# Reading a nanobody's interface with a death-on-curing toxin

The surface this nanobody covers is mostly helical, a stretch of aliphatic and aromatic side chains with a few charged ones among them. It belongs to a bacterial death-on-curing family toxin from a type II toxin-antitoxin system. All structures and binding outcomes here are computer predictions, not measurements.

Target sequence: MSSPSRKFRKNKASYQIPSVFDLAAAYAAGIILNHPFVDGNKRTGFLAAYVFLIINGWTLTASEAEAVDAVLALAVKDIGETAFSKWLKDRAVRGPADEA

Starting nanobody: EVQLVESGGGLVQAGDSLRLSCTASGRSFSIVLSAWFRQAPGKEREFVSVIIWDDGRTDYADSVRGRFSISADSAKNTVYLQMNSLKPEDTAVYYCAVAGLPDDKPGSFLGVEVHWGQGTQVTVSS

Predicted complex (target, then binder):
Amino acid sequence: MSSPSRKFRKNKASYQIPSVFDLAAAYAAGIILNHPFVDGNKRTGFLAAYVFLIINGWTLTASEAEAVDAVLALAVKDIGETAFSKWLKDRAVRGPADEA
Amino acid sequence: EVQLVESGGGLVQAGDSLRLSCTASGRSFSIVLSAWFRQAPGKEREFVSVIIWDDGRTDYADSVRGRFSISADSAKNTVYLQMNSLKPEDTAVYYCAVAGLPDDKPGSFLGVEVHWGQGTQVTVSS
Repeated sequence: MSSPSRKFRKNKASYQIPSVFDLAAAYAAGIILNHPFVDGNKRTGFLAAYVFLIINGWTLTASEAEAVDAVLALAVKDIGETAFSKWLKDRAVRGPADEA
Repeated sequence: EVQLVESGGGLVQAGDSLRLSCTASGRSFSIVLSAWFRQAPGKEREFVSVIIWDDGRTDYADSVRGRFSISADSAKNTVYLQMNSLKPEDTAVYYCAVAGLPDDKPGSFLGVEVHWGQGTQVTVSS
């Protein structure tokens, strides 16, 4: 679907057209923030976002420690969903992780 | 090795329904997310639907929303795509994707595996 035509014809309520990173971040936030006292919840939320990126052709250059820190920041609301989406996008590369 | 068996495709007429299945077997791993993609001839693979196994949250491409329904049966390691009110533009090879953590990487944030099915043809004629 063409973004320019859709953006031009859509009003404020549907202004944003979510990217793959916006969708991934929404999945993580939904899991993490809806169950704040459930153990393991942060890992599951991050994994849902990460897997969604992988099936859409992206992988992340983050370390395990960086992933934990970003998810914790989201869970305690030090960053919001939009900032988490940017965190993902800034670390995304096409295809499998570059291990060579 | 993890193997995916897809089934349920075929030739149908516009307005008909089909139900696709995708079953994961082989090496044990904990499924986090399953999805369906499709690819029509000469076009790029496009997202159809996703289900997050933990909480059952689903999402759909706009072109199928309200007509297609994704579900999962954790006891059978199976994801389904119920396709109602099929249209000729739904004609494509449908691929399931199943992703999760292998049993030897518990607690990992980045140690996921993604497995793709071989695809099943859905053809919708007028």

Residues are numbered sequentially along each chain, without an antibody numbering scheme. Each candidate makes replacements in the running best, initially the starting nanobody, and is compared with it.

## F109E

What happens when glutamate replaces F109, a CDR3 residue nestled among the target's K42, R43, F46, A67, V68 and V71, with a backbone hydrogen bond to E64?

The replacement is predicted to impair binding severely. No reliable pose emerges, probably because a charged side chain suits this largely nonpolar pocket poorly.

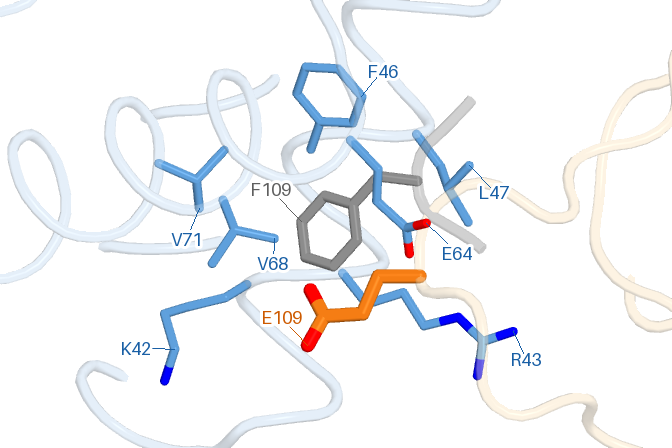
F109E near target K42, R43, F46 and V68, with the old side chain gray, the new one orange and target residues blue, as in the other close-ups. Throughout, dashed lines are the polar contacts of just the one model drawn; the text follows the consensus of the predictions, so the two can differ.

## G107L and V112I

In CDR3, G107 grazes the target's R43, and V112 rests against its Y50 and V51. How do leucine and isoleucine fare in their places?

This candidate comes out behind in the prediction. Both new side chains reach target L47, and L107 also leans on R43, but the binder's F109 loses K42, R43 and V68. The added bulk may displace the loop, though either replacement could be responsible.

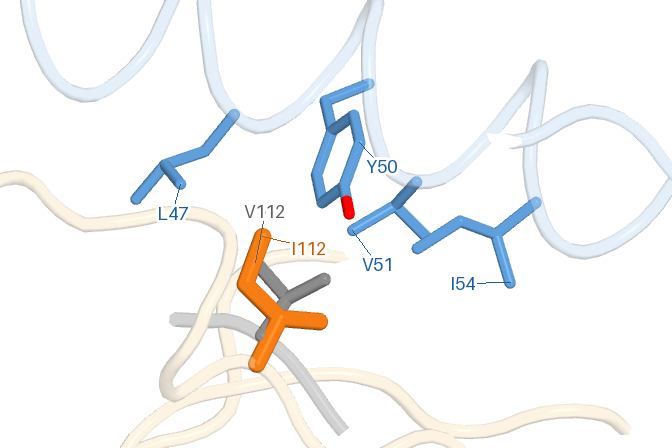
V112I beside target L47, Y50, V51 and I54.

## S108H and F109Q

S108 in CDR3 hydrogen-bonds to target E64, and F109 fills the pocket around target F46. What if they become histidine and glutamine?

The modelled interaction gets much weaker, and no dependable pose is found. Losing the aromatic ring is a plausible cause, but the histidine may contribute.

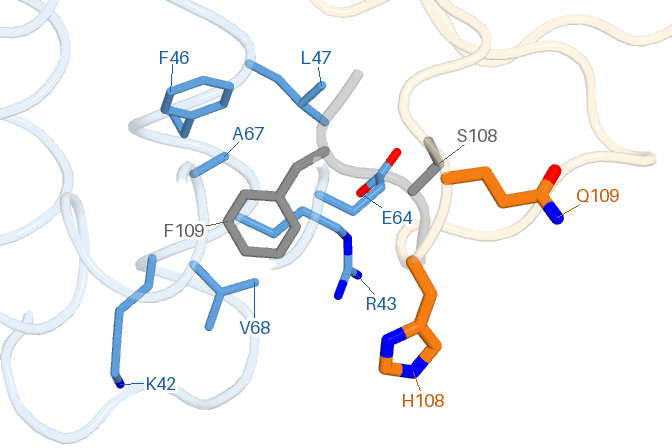
S108H and F109Q laid onto the earlier design's pose, near target R43, F46 and E64.

## V112I

What does isoleucine do alone in place of V112, the binder's contact with target Y50 and V51?

The predicted effect is negative. I112 reaches L47 but leaves V51, while the binder's L110 loses Y50 and its backbone hydrogen bond to E64. Even one extra carbon seems to nudge the loop out of place.

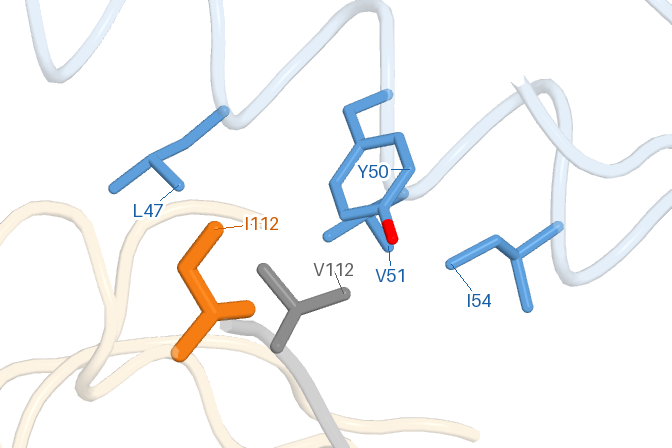
V112I with target L47, Y50, V51 and I54.

## L33N and L110I

L33 in CDR1 lies against target A48, V51 and F52. L110 in CDR3 meets target F46, Y50, S63 and E64, with a backbone hydrogen bond to the last. What follows from asparagine at 33 and isoleucine at 110?

The pair is computed to be highly unfavorable, leaving no trustworthy pose. Asparagine brings a polar amide to a greasy patch and isoleucine branches close to the backbone, so either could be the cause.

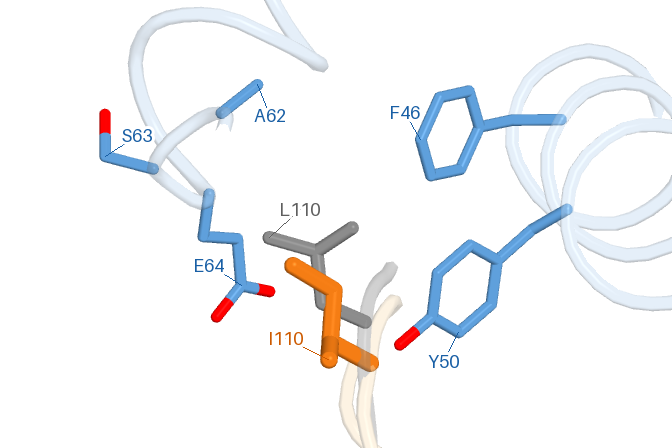
L110I near target F46, Y50, S63 and E64.

## G107S

The binder's G107 only brushes target R43. Does serine make a difference here?

Predicted binding is about the same. S107 also just brushes R43, so its hydroxyl apparently adds little. The starting nanobody remains the running best.

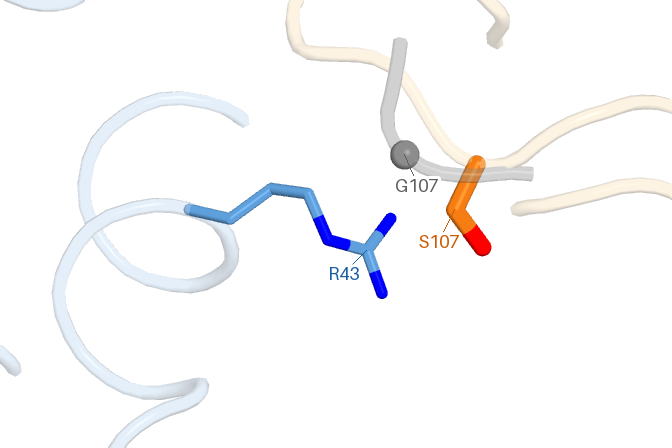
G107S next to target R43.

## D55Y and G107D

D55 in CDR2 makes glancing contact with target I31, as G107 does with R43. What comes of tyrosine at 55 and aspartate at 107?

Together they are predicted to improve binding, and both enter the running best. Y55 settles against target I31, H35 and T44, whereas D107 still only skims R43. The ring's broader contact is the likelier explanation, although neither replacement is tested alone.

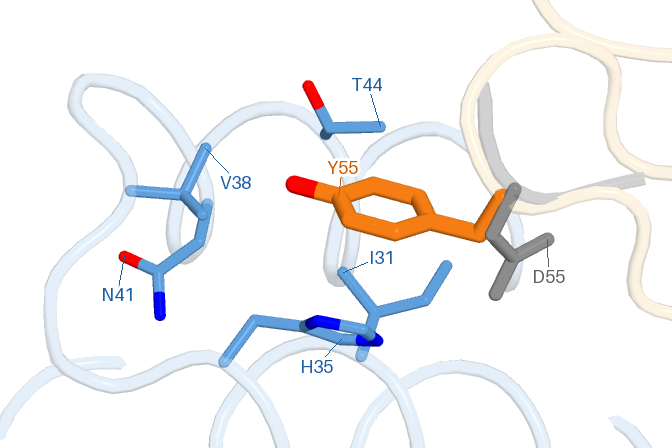
D55Y near target I31, H35 and T44.

## L110S

What if a small, polar serine replaces the binder's L110, which touches target F46, Y50, S63 and E64?

The modelled interaction is essentially unchanged, and leucine stays. S110 keeps no steady hold on the target, the binder's F109 loses A67 and V68, and its L33 loses A48. The contacts do not explain why this costs so little.

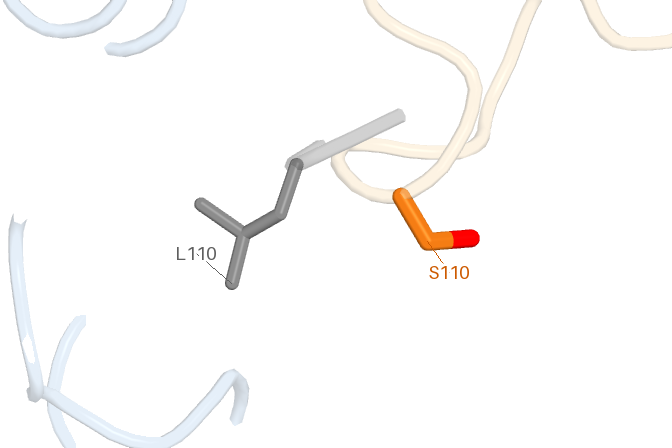
L110S with the old binder laid onto the new pose, and no target residue close enough to be drawn.

## V112I alongside Y55 and D107

With Y55 and D107 in the binder, how does isoleucine compare with V112 against target Y50 and V51?

It comes out behind in the prediction. I112 keeps both contacts and adds L47, but the binder's F109 loses V71. Every candidate with I112 disturbs a nearby CDR3 residue, suggesting that valine already fills the available room.

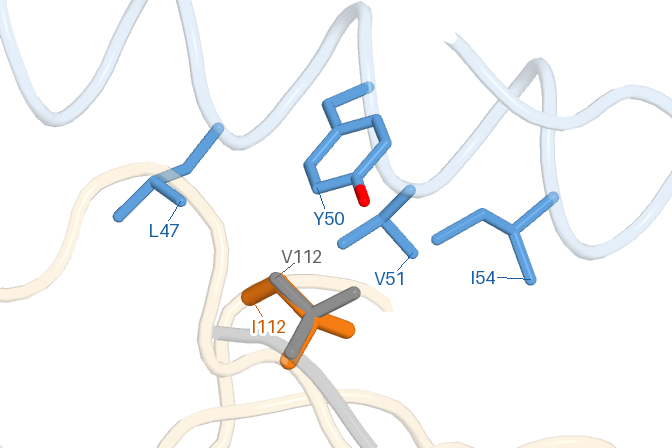
V112I facing target L47, Y50, V51 and I54.

## P106W

P106 in CDR3 hydrogen-bonds through its backbone to target R43. What does tryptophan do here?

The predicted effect is positive, and W106 joins the running best. It makes only faint contact with R43, without the hydrogen bond, so the contacts do not account for the gain. Removing proline's constraint on the loop is one possibility.

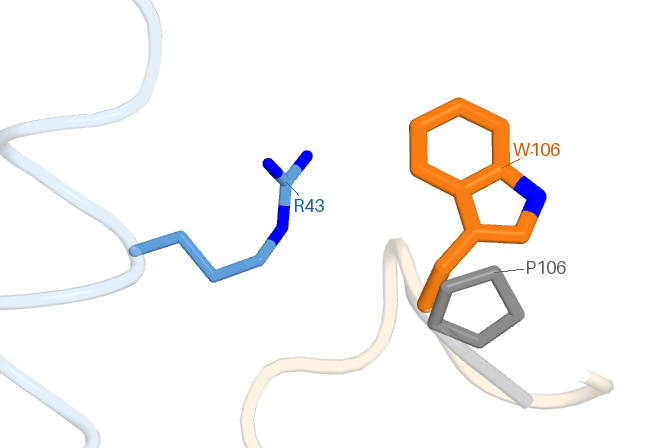
P106W beside target R43.

## L101Q

L101 in CDR3 leans on target L47. How does a polar glutamine fare there?

The modelled interaction gets stronger, so Q101 is carried forward. It keeps L47 and adds a hydrogen bond to target R43, which probably outweighs a few nonpolar contacts lost at target A48 and F52. Glutamine suits such a boundary, with a carbon stem for the leucine and an amide for the arginine.

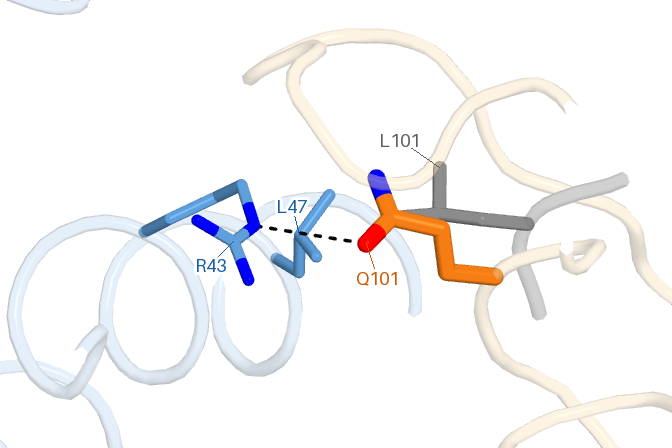
L101Q with target R43 and L47.

## F109P

Can proline stand in for the binder's F109 in the pocket lined by target K42, R43, F46, A67, V68 and V71?

This replacement is computed to be very unfavorable. P109 touches only F46 and E64, and both it and the binder's L110 lack the earlier backbone hydrogen bonds to E64. Proline is small and has no backbone NH, so being nonpolar seems insufficient here.

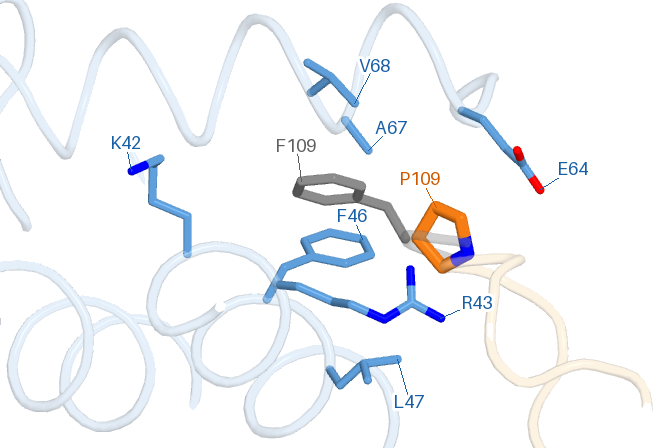
F109P among target K42, R43, F46, E64 and V68.

## S108V

What happens when valine replaces the binder's S108, a hydrogen-bond partner of target E64?

Valine is predicted to impair binding. V108 hardly meets E64, and the binder's F109 loses K42. The serine hydroxyl probably helps hold the loop in place, which valine's methyl groups cannot do.

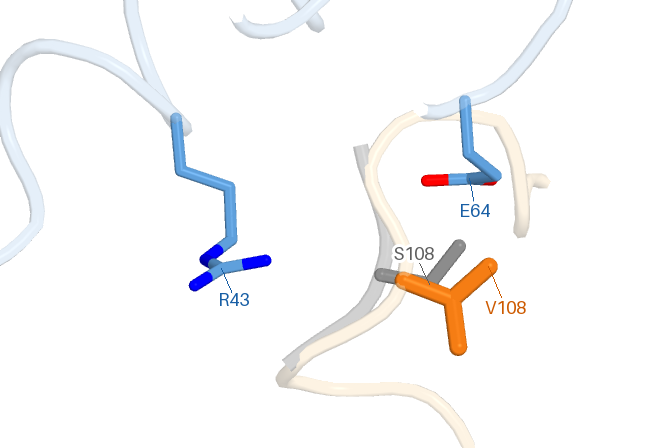
S108V near target R43 and E64.

## A97L

A97, at the base of CDR3, lightly touches target I55. What does the longer leucine bring?

The candidate falls far behind in the prediction. L97 does press against I55, but the binder's L33 and V50 lose target F52, and its V32 loses A48. The larger side chain may prop the surfaces apart.

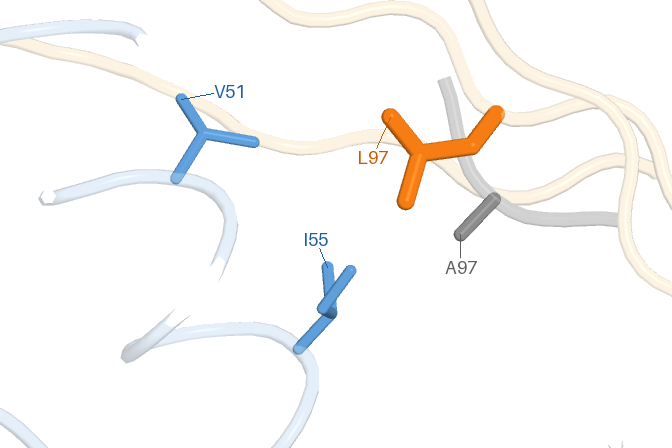
A97L beside target V51 and I55.

## S30R and D107G

S30 in CDR1 has no lasting target contact, and D107 skims target R43. What results from arginine at 30 and a return to glycine at 107?

The combination is computed to be favorable, and both replacements pass into the running best. R30 lies against target T44 and hydrogen-bonds to it, despite approaching the like-charged R43, while G107 remains marginal. The T44 contact may explain the gain, but removing the aspartate could also matter.

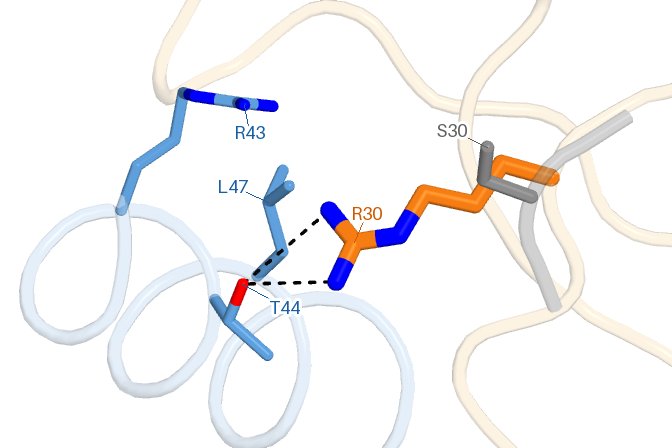
S30R near target R43, T44 and L47.

## V32Y

V32 in CDR1 sits against target L47 and A48. How does tyrosine compare?

The modelled interaction becomes far weaker. Y32 keeps L47 and hydrogen-bonds to the backbone of T44, but leaves A48. The binder's R30 also loses T44, and its L33 loses F52, so the ring probably crowds out its neighbors.

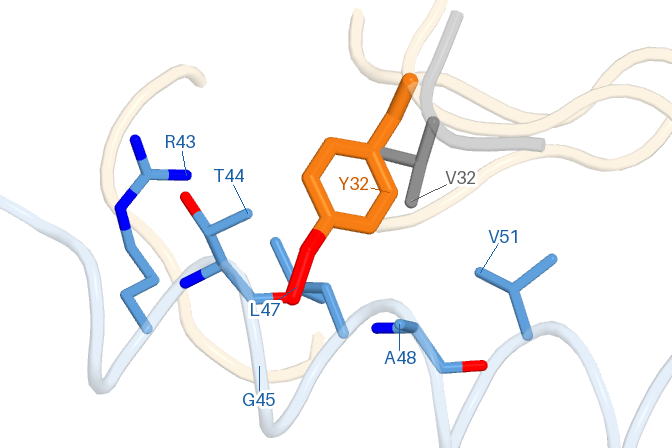
V32Y among target T44, L47, A48 and V51.

## F109D

What if aspartate replaces the binder's F109, with its ring among target K42, R43, F46, A67, V68 and V71 and its backbone bonded to E64?

The predicted effect is strongly negative. The pose shifts, D109 finds no stable contact, and the binder's R30 and V50 lose target T44 and F52, respectively. As with the other replacements at 109, the likely problem is a pocket deprived of its large hydrophobic ring.

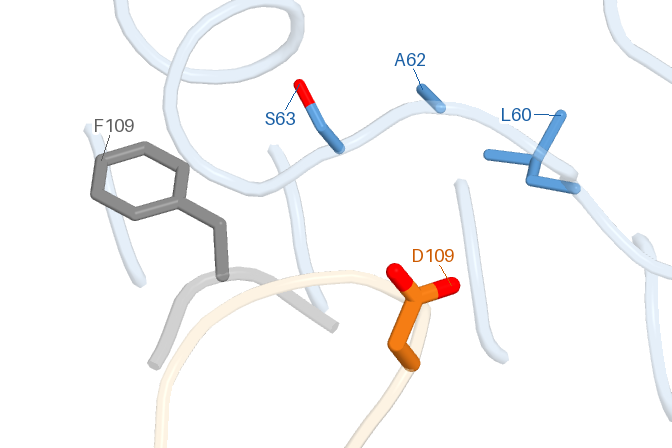
F109D with the old binder laid onto the new pose, near target L60, A62 and S63.

## The overall best design

The best design carries S30R, D55Y, L101Q and P106W, with glycine restored at 107. It comes out far ahead of the starting nanobody in the prediction, with a confidently modelled interface.

Final nanobody: EVQLVESGGGLVQAGDSLRLSCTASGRSFRIVLSAWFRQAPGKEREFVSVIIWDYGRTDYADSVRGRFSISADSAKNTVYLQMNSLKPEDTAVYYCAVAGQPDDKWGSFLGVEVHWGQGTQVTVSS

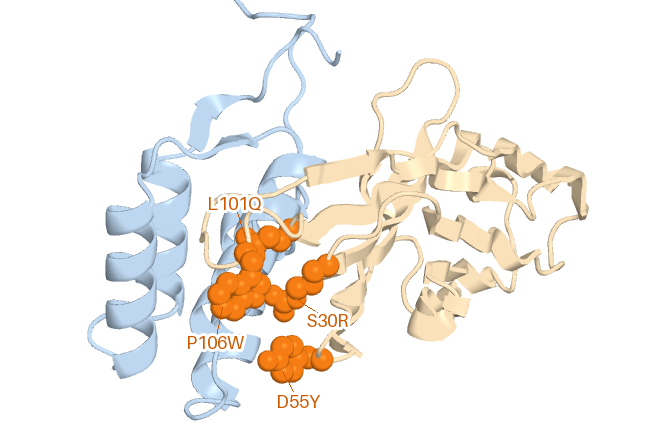
The whole final complex, with the target pale blue, the binder pale orange and side chains that differ from the start as orange spheres.

## What does this target want from a binder?

Above all, the predictions favor phenylalanine at binder position 109, in the pocket around target F46, V68 and V71, with S108 and the loop's backbone hydrogen-bonding to target E64. Positions 110 and 107 look more forgiving, since each accepts serine.

Across target L47, A48, Y50, V51, F52 and I55, the predictions favor compact nonpolar side chains, retaining the binder's V32, L33, A97 and V112. Framework residues F37, F47 and W116 extend this contact, and CDR2 covers target Y27, though these contacts go untested.

Toward the edge, they favor Q101 as a hydrogen-bond partner for target R43, and W106 for reasons that remain unclear. They also favor Y55 against target I31 and H35, and R30 against T44, although each arrives with a second replacement.

They argue against charged, polar or small residues at 109, losing the hydroxyl at 108, and extra bulk at 32, 97 or 112, where a new contact tends to cost existing ones.